Side-chain swaps in a nanobody designed against an IS200-like transposase domain protein

The target was the transposase IS200-like domain-containing protein from Cytophagaceae.

Target sequence: MKKYTFQPQAYYHISRRVAENAVLFREHDDYIHFLFLYCRQVQPIARTFAYCLLPDSFHLLIQFRDIAALNRHLEKTGEAPDLLEESCCNYLENQLDAFVENYEKSIPAHEYVSAAERLTAEWRCEEIADAVLAAQFVHLLHLFPAYHLQIQPDTFWPYSSLHSLKSDRHTFVERDIVHRWFGGREAFIRDASQVQVEIS

Starting nanobody, numbered sequentially along the chain: EVQLVESGGGLVQAGGSLRLSCAASGSLSNIFIMGWYRQAPGKQRVVVASINVLGIAHYSNSVKGRFTISRDNAKNTVYLQMNSLKPEDTAVYYCWLYIILKGFYWGQGTQVTVSS

Structure prediction before any mutation:
Amino acid sequence: MKKYTFQPQAYYHISRRVAENAVLFREHDDYIHFLFLYCRQVQPIARTFAYCLLPDSFHLLIQFRDIAALNRHLEKTGEAPDLLEESCCNYLENQLDAFVENYEKSIPAHEYVSAAERLTAEWRCEEIADAVLAAQFVHLLHLFPAYHLQIQPDTFWPYSSLHSLKSDRHTFVERDIVHRWFGGREAFIRDASQVQVEIS
Amino acid sequence: EVQLVESGGGLVQAGGSLRLSCAASGSLSNIFIMGWYRQAPGKQRVVVASINVLGIAHYSNSVKGRFTISRDNAKNTVYLQMNSLKPEDTAVYYCWLYIILKGFYWGQGTQVTVSS
Repeated sequence: MKKYTFQPQAYYHISRRVAENAVLFREHDDYIHFLFLYCRQVQPIARTFAYCLLPDSFHLLIQFRDIAALNRHLEKTGEAPDLLEESCCNYLENQLDAFVENYEKSIPAHEYVSAAERLTAEWRCEEIADAVLAAQFVHLLHLFPAYHLQIQPDTFWPYSSLHSLKSDRHTFVERDIVHRWFGGREAFIRDASQVQVEIS
Repeated sequence: EVQLVESGGGLVQAGGSLRLSCAASGSLSNIFIMGWYRQAPGKQRVVVASINVLGIAHYSNSVKGRFTISRDNAKNTVYLQMNSLKPEDTAVYYCWLYIILKGFYWGQGTQVTVSS
């Protein structure tokens, strides 16, 4: 059985963590640049429902697009639009690897972290059976700052999708779909606020 | 070394009720989500219900209003109260849980059969 069995239209929680002595994001501009590259390189192949960026890791809740959409994307980039269901897994994995590699090439190396140590982290992938479970992962991803950074759960963490989902600002996140999983915008906001308060 | 043991399945007439239990044991730090999925013969598994550590639950549309999930965090146990059962609810029901950073763990399943 393959280590990563990415399928079109399936939901995934995916994450990547760099080595213990490394950081992925040092400052605000690194997070923003990551999200910029993400919108250009990952959004064409996947819908995004939630994300959380942490100094040494990131977490995504996504659904890969169907094969027809992936082939339309290949046409727009001038590549042969001949993906099949069996070849799609390798394509999706390669696109995610290329995205992370492009981000890592764009950040300056630090004296205390070697390139080899940054590259030891592996993808962690968990298939999410459907929207019932995906809704729970929206909550979980937004709690990761509290679990990983030892900050209060109600403390503002700017590098997650929570604020995009609570606001009406422009976002690449599939906000309307997420709100429907919770029974509407007001239900989402109520549940998200309850989770933040009760964990603290 | 996480283990999940389901109980409470059986045969019931349409309109009846059953209560499933699932007790978790082993290395159980940081359980965030517990839940149930079911698989009917020849069909794909589907998630029925989930509940997080704060008691917030989500249900599939097919069971909403009829099934209630609950959890007892002190006992690491999740329950599924199934009311107004229909023949379409016939399936093997599997308990599952999600441990933060460790992933999913699954039970062995318990058969639920609803006769018409």

All structures and binding effects described here were computed, and none was measured.

The first candidate carried Y98E in CDR3, where the tyrosine hydrogen-bonded to target E126 and lay against E126, F137 and L140. The variant showed reduced predicted binding, and the starting design remained the current lead. No reliable pose emerged for E98. Glutamate probably fitted poorly because it removed a ring from a hydrophobic surface and brought a negative charge near target E126.

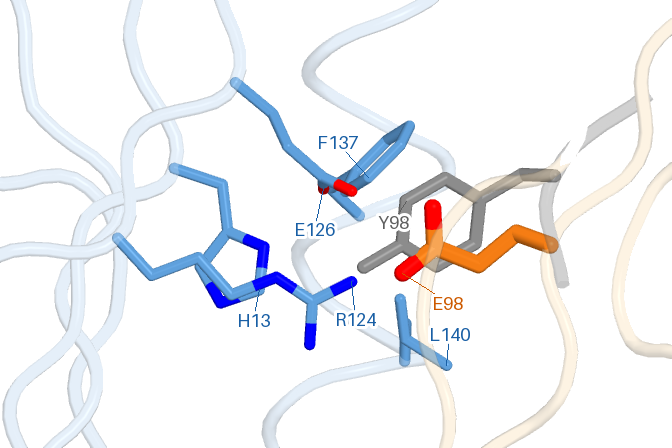
Binder swap Y98E, with the old side chain in gray, the new one in orange, and target residues including E126, F137 and L140 in blue. These views use one predicted model apiece and draw its polar contacts as dashes; the text follows the consensus of the predictions, so the two can differ.

L101D replaced a CDR3 leucine that only grazed target R124 and H148. Compared with the current lead, it was predicted to enhance affinity greatly, and it was carried forward. D101 formed a backbone hydrogen bond with target R124, and binder N52 gained packing against target Q136. A carboxylate plausibly suited the positively charged arginine nearby better than a loosely engaged hydrophobic group did.

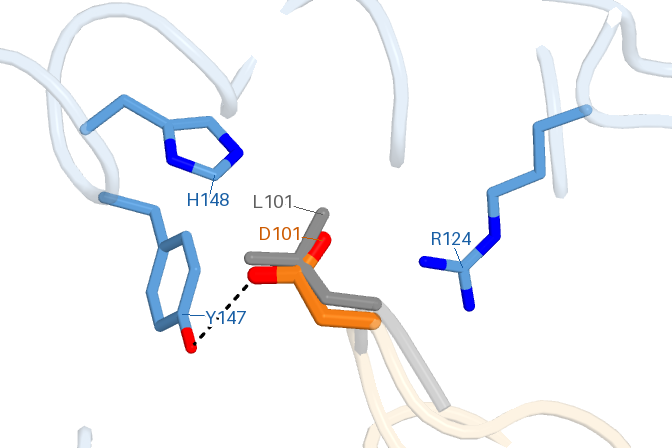
Binder swap L101D with target R124, Y147 and H148.

In I33P+G103Y, the original CDR1 isoleucine rested on target Q136 and F137, while the CDR3 glycine lay at the fringe of target R124 and E126. Given these swaps, binding was expected to be greatly diminished, and neither was kept. P33 retained contact with Q136 but lost F137, and Y103 only brushed R124. Lost hydrophobic contact or altered loop shapes could have been responsible, since proline restricts a backbone and glycine frees it, but the two effects could not be separated.

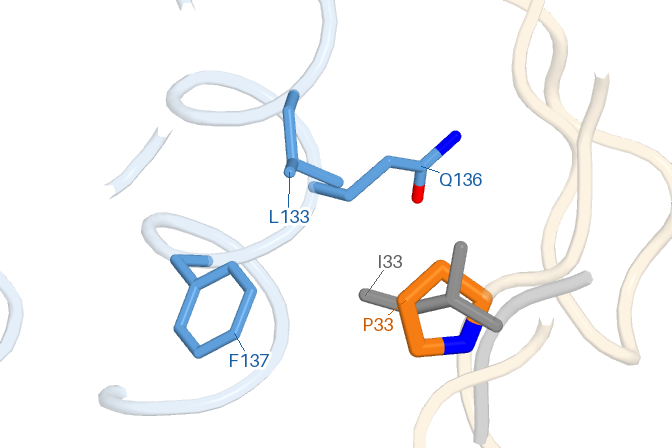
Binder swap I33P with target L133, Q136 and F137.

N30Y+Y59W changed a CDR1 asparagine that, in the current lead, packed against and hydrogen-bonded to target Y147, along with a CDR2 tyrosine in marginal contact with target V132. The variant showed essentially unchanged predicted binding and was not adopted. Y30 lay against target I199 instead of Y147, and W59 remained at the edge of V132. One contact may have offset the other at position 30, or neither position may have contributed much.

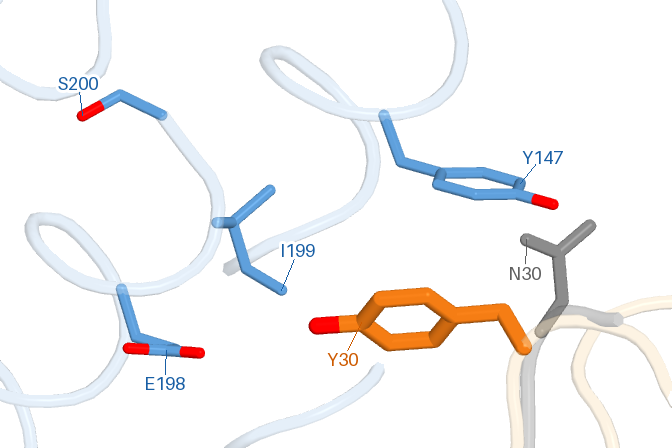
Binder swap N30Y with target Y147, E198, I199 and S200.

H58I+D101L replaced the CDR2 histidine seated on target A135, Q136 and F182, and reverted the aspartate that had a backbone hydrogen bond with target R124. Relative to the current lead, the pair was predicted to reduce affinity and was set aside. I58 kept the histidine's partners and added target V132, while L101 kept the backbone bond and leaned on target H148. These contacts did not explain the decline. Loss of the negative charge near R124 was a plausible cause, although a cost from H58I could not be excluded.

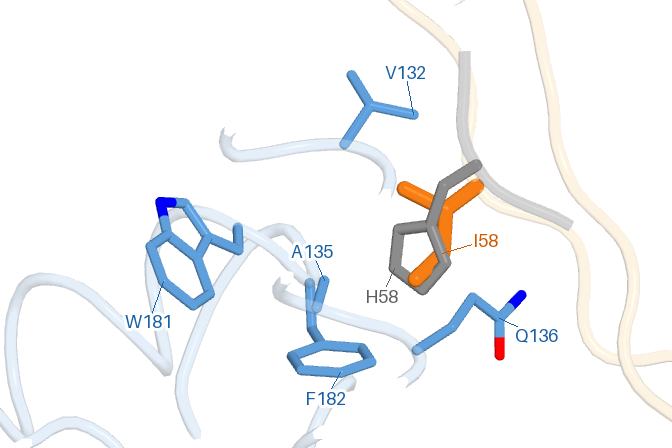
Binder swap H58I with target V132, A135, Q136 and F182.

Y98A trimmed to a methyl group the tyrosine that hydrogen-bonded to target E126 and covered F137 and L140. With this swap, binding was expected to be much weaker, and the current lead stood. The variant could not be placed on the target with confidence. Because alanine added no charge, the result suggested that the tyrosine's own packing and hydrogen bonding mattered, apart from any repulsion of glutamate.

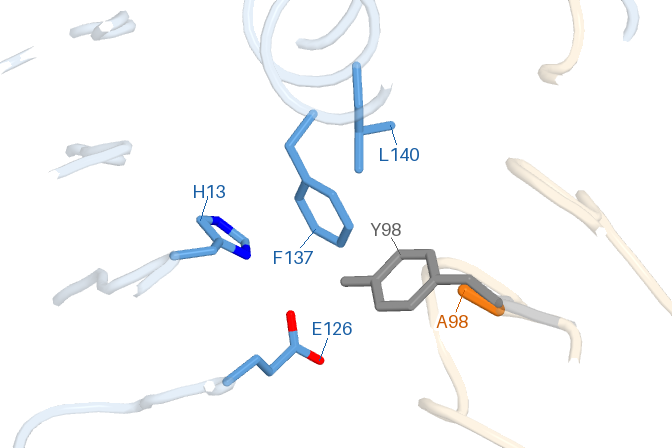
Binder swap Y98A, laid onto the earlier design's pose, with target H13, E126, F137 and L140.

H58N+I100F altered the histidine on target A135, Q136 and F182 together with a CDR3 isoleucine that touched target L140 and Y147. The variant showed sharply reduced binding in the prediction and was dropped. N58 made only glancing contact with target V132, A135 and Q136, while F100 met target F144, Y147 and H148 but left L140. Binder F32 gained target Y147, and binder V47 lost its packing on V132. Either thinner packing at position 58 or extra bulk at position 100 might have unsettled the interface.

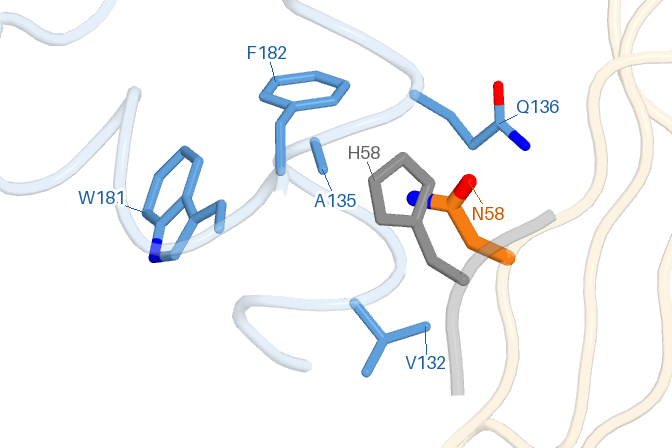
Binder swap H58N with target V132, A135, Q136 and F182.

F104H exchanged a CDR3 phenylalanine nestled against target I128, L133 and F137. Against the current lead, it was predicted to lower affinity, so phenylalanine stayed. H104 kept only a faint contact with F137. The smaller, more polar imidazole was probably a poor match for this hydrophobic patch.

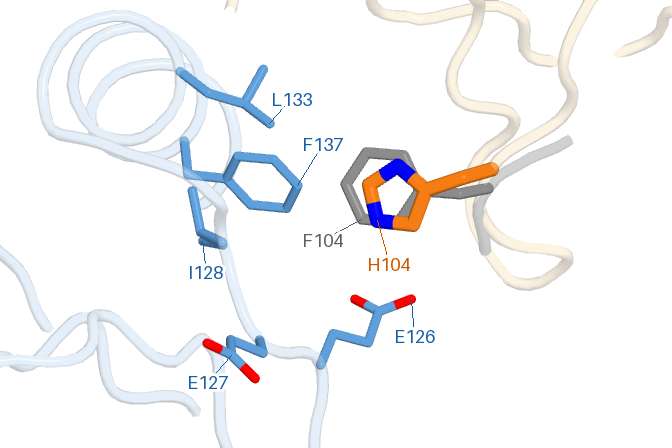
Binder swap F104H with target I128, L133 and F137.

Y98D put aspartate in place of the tyrosine that spanned target E126, F137 and L140. Given Y98D, binding was expected to be severely diminished, and the swap was rejected. The pose was again too uncertain for contacts to be assigned. Aspartate may have been repelled by E126, but the feature it shared with glutamate and alanine was the absence of a large ring bearing a hydrogen-bond donor.

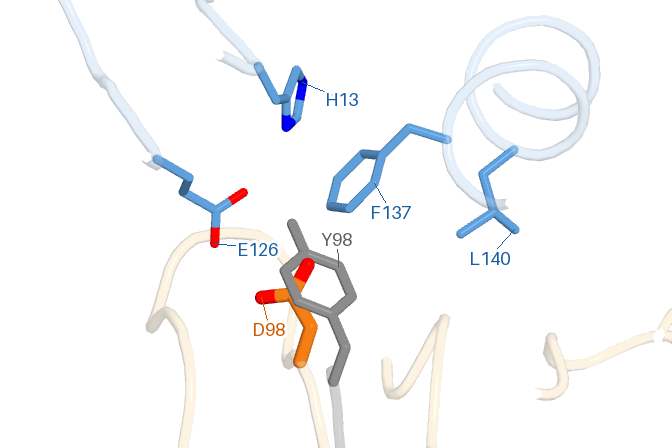
Binder swap Y98D with target H13, E126, F137 and L140.

N30G removed the side chain of the asparagine that rested on and hydrogen-bonded to target Y147. The variant showed about the same computed binding, and the current lead was retained. G30 had no persistent contact with the target, and binder F104 lost its packing against target I128. Taken with the candidate containing N30Y, this implied that the bond to Y147 added little, perhaps because water could satisfy the same groups.

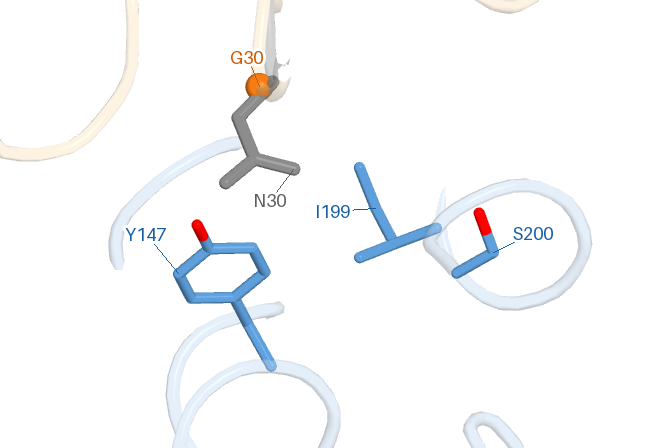
Binder swap N30G with target Y147, I199 and S200.

S29T added a methyl group to a CDR1 serine that had no lasting contact with the target. Compared with the current lead, it was predicted to roughly preserve affinity, and it was not taken forward. T29 just reached target S200, at the end of the chain. A conservative change on the rim of the interface presumably had little to gain or disturb.

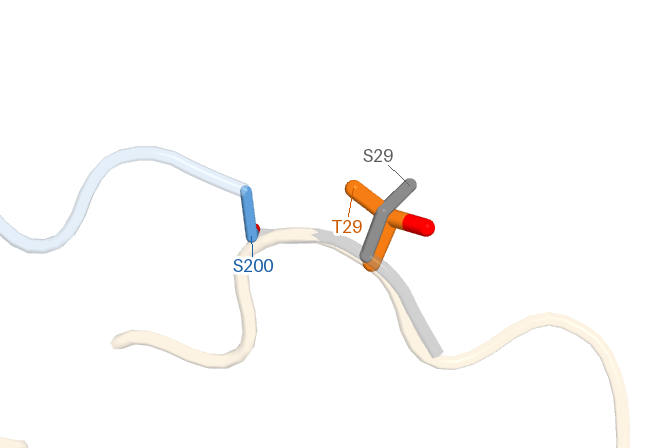
Binder swap S29T with target S200.

D101T replaced the aspartate joined to target R124 by a backbone hydrogen bond. With threonine there, binding was expected to be far weaker, and aspartate was kept. T101 lost the bond and only skimmed target R124 and H148, much as the starting leucine had. A small polar side chain therefore seemed insufficient, which supported a role for negative charge beside the arginine.

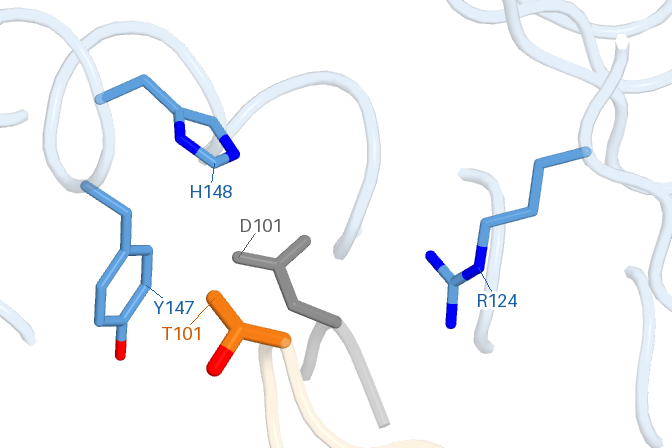
Binder swap D101T with target R124, Y147 and H148.

I100F, now on its own, enlarged the isoleucine lying against target L140 and Y147. The variant showed greatly reduced predicted binding and was discarded. F100 contacted target F144 and H148 instead. Binder F32 traded target H139 and L143 for F144 and Y147, binder V47 lost target V132, and binder S50 gained a backbone hydrogen bond with target Q136. Such scattered changes suggested that the ring shifted how the whole nanobody sat. This swap could have accounted for the decline with H58N+I100F, leaving the effect of H58N unresolved.

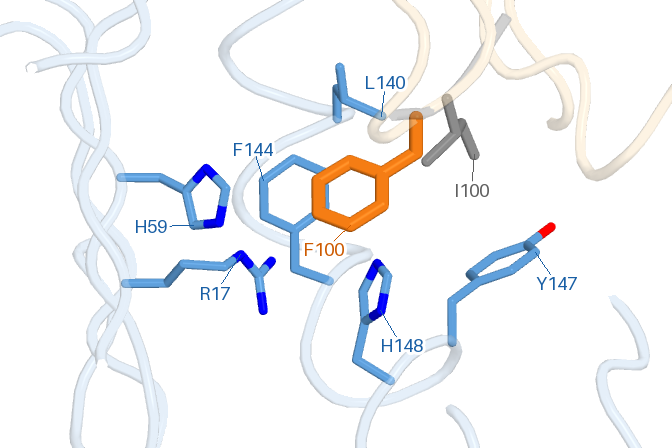
Binder swap I100F with target L140, F144, Y147 and H148.

L54F enlarged a CDR2 leucine that, in the current lead, rested on target V195. It was predicted to enhance affinity, and this candidate became the current lead. F54 spread across target L143, V195, E198 and I199 and made a backbone hydrogen bond with target Q194, which binder I56 now also contacted. The ring probably covered a largely hydrophobic helical surface that leucine had only partly reached.

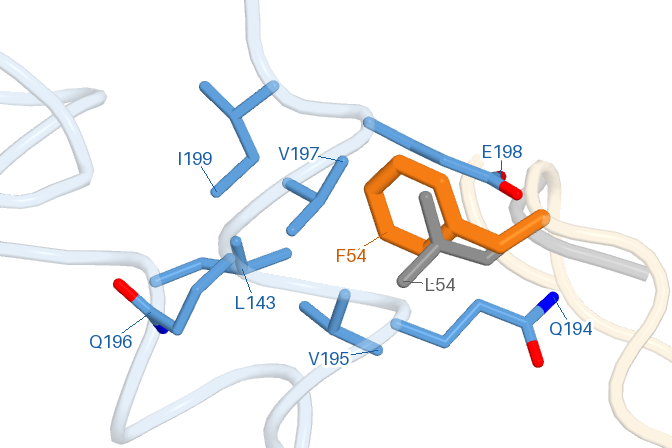
Binder swap L54F with target L143, Q194, V195, E198 and I199.

H58Y+K102R changed the histidine on target A135, Q136 and F182, and a CDR3 lysine with no stable target contact. Given the pair, binding was expected to be improved, and both swaps entered the current lead. Y58 kept the histidine's contacts, added packing against target H139, and hydrogen-bonded to target H139 and D191, whereas R102 remained unengaged. The longer reach of tyrosine and its hydroxyl offered a plausible explanation, but neither swap was tested alone, so the gain belonged to the pair.

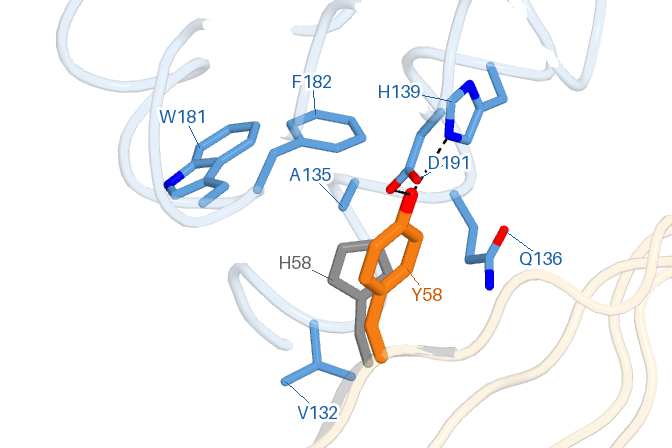
Binder swap H58Y with target A135, Q136, H139, F182 and D191.

The best design overall carried L54F+H58Y+L101D+K102R. It was predicted to bind far better than the starting nanobody, and its interface was modelled with confidence.

Final sequence: EVQLVESGGGLVQAGGSLRLSCAASGSLSNIFIMGWYRQAPGKQRVVVASINVFGIAYYSNSVKGRFTISRDNAKNTVYLQMNSLKPEDTAVYYCWLYIIDRGFYWGQGTQVTVSS

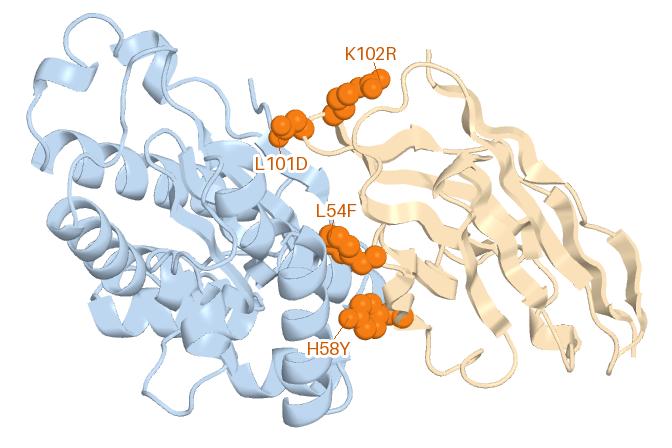
The final complex, with the target in pale blue, the binder in pale orange and the side chains changed by L54F+H58Y+L101D+K102R as orange spheres.

Overall, the predictions favored a binder that laid hydrophobic side chains on the target's helices and met the neighboring polar groups with suitable partners. In CDR3 they favored tyrosine at 98 for target E126, F137 and L140, a compact isoleucine at 100 for L140 and Y147, aspartate at 101 beside R124, and phenylalanine at 104 for L133 and F137. In CDR2 they favored phenylalanine at 54 against target L143, V195 and I199 and, in combination with binder R102, tyrosine at 58 reaching target H139 and D191. Binder S50, N52 and I56 hydrogen-bonded to target Q136, and binder F32, V47 and W96 supplied further packing, although none of these positions was varied.

The predictions disfavored small or acidic residues at binder position 98, phenylalanine at 100, neutral leucine or threonine at 101, histidine at 104, and the I33P+G103Y pair. The swaps tried at 29, 30 and 59 made little difference. Added aromatic bulk was favored where it extended existing contacts, as at 54, and disfavored where it displaced them, as at 100.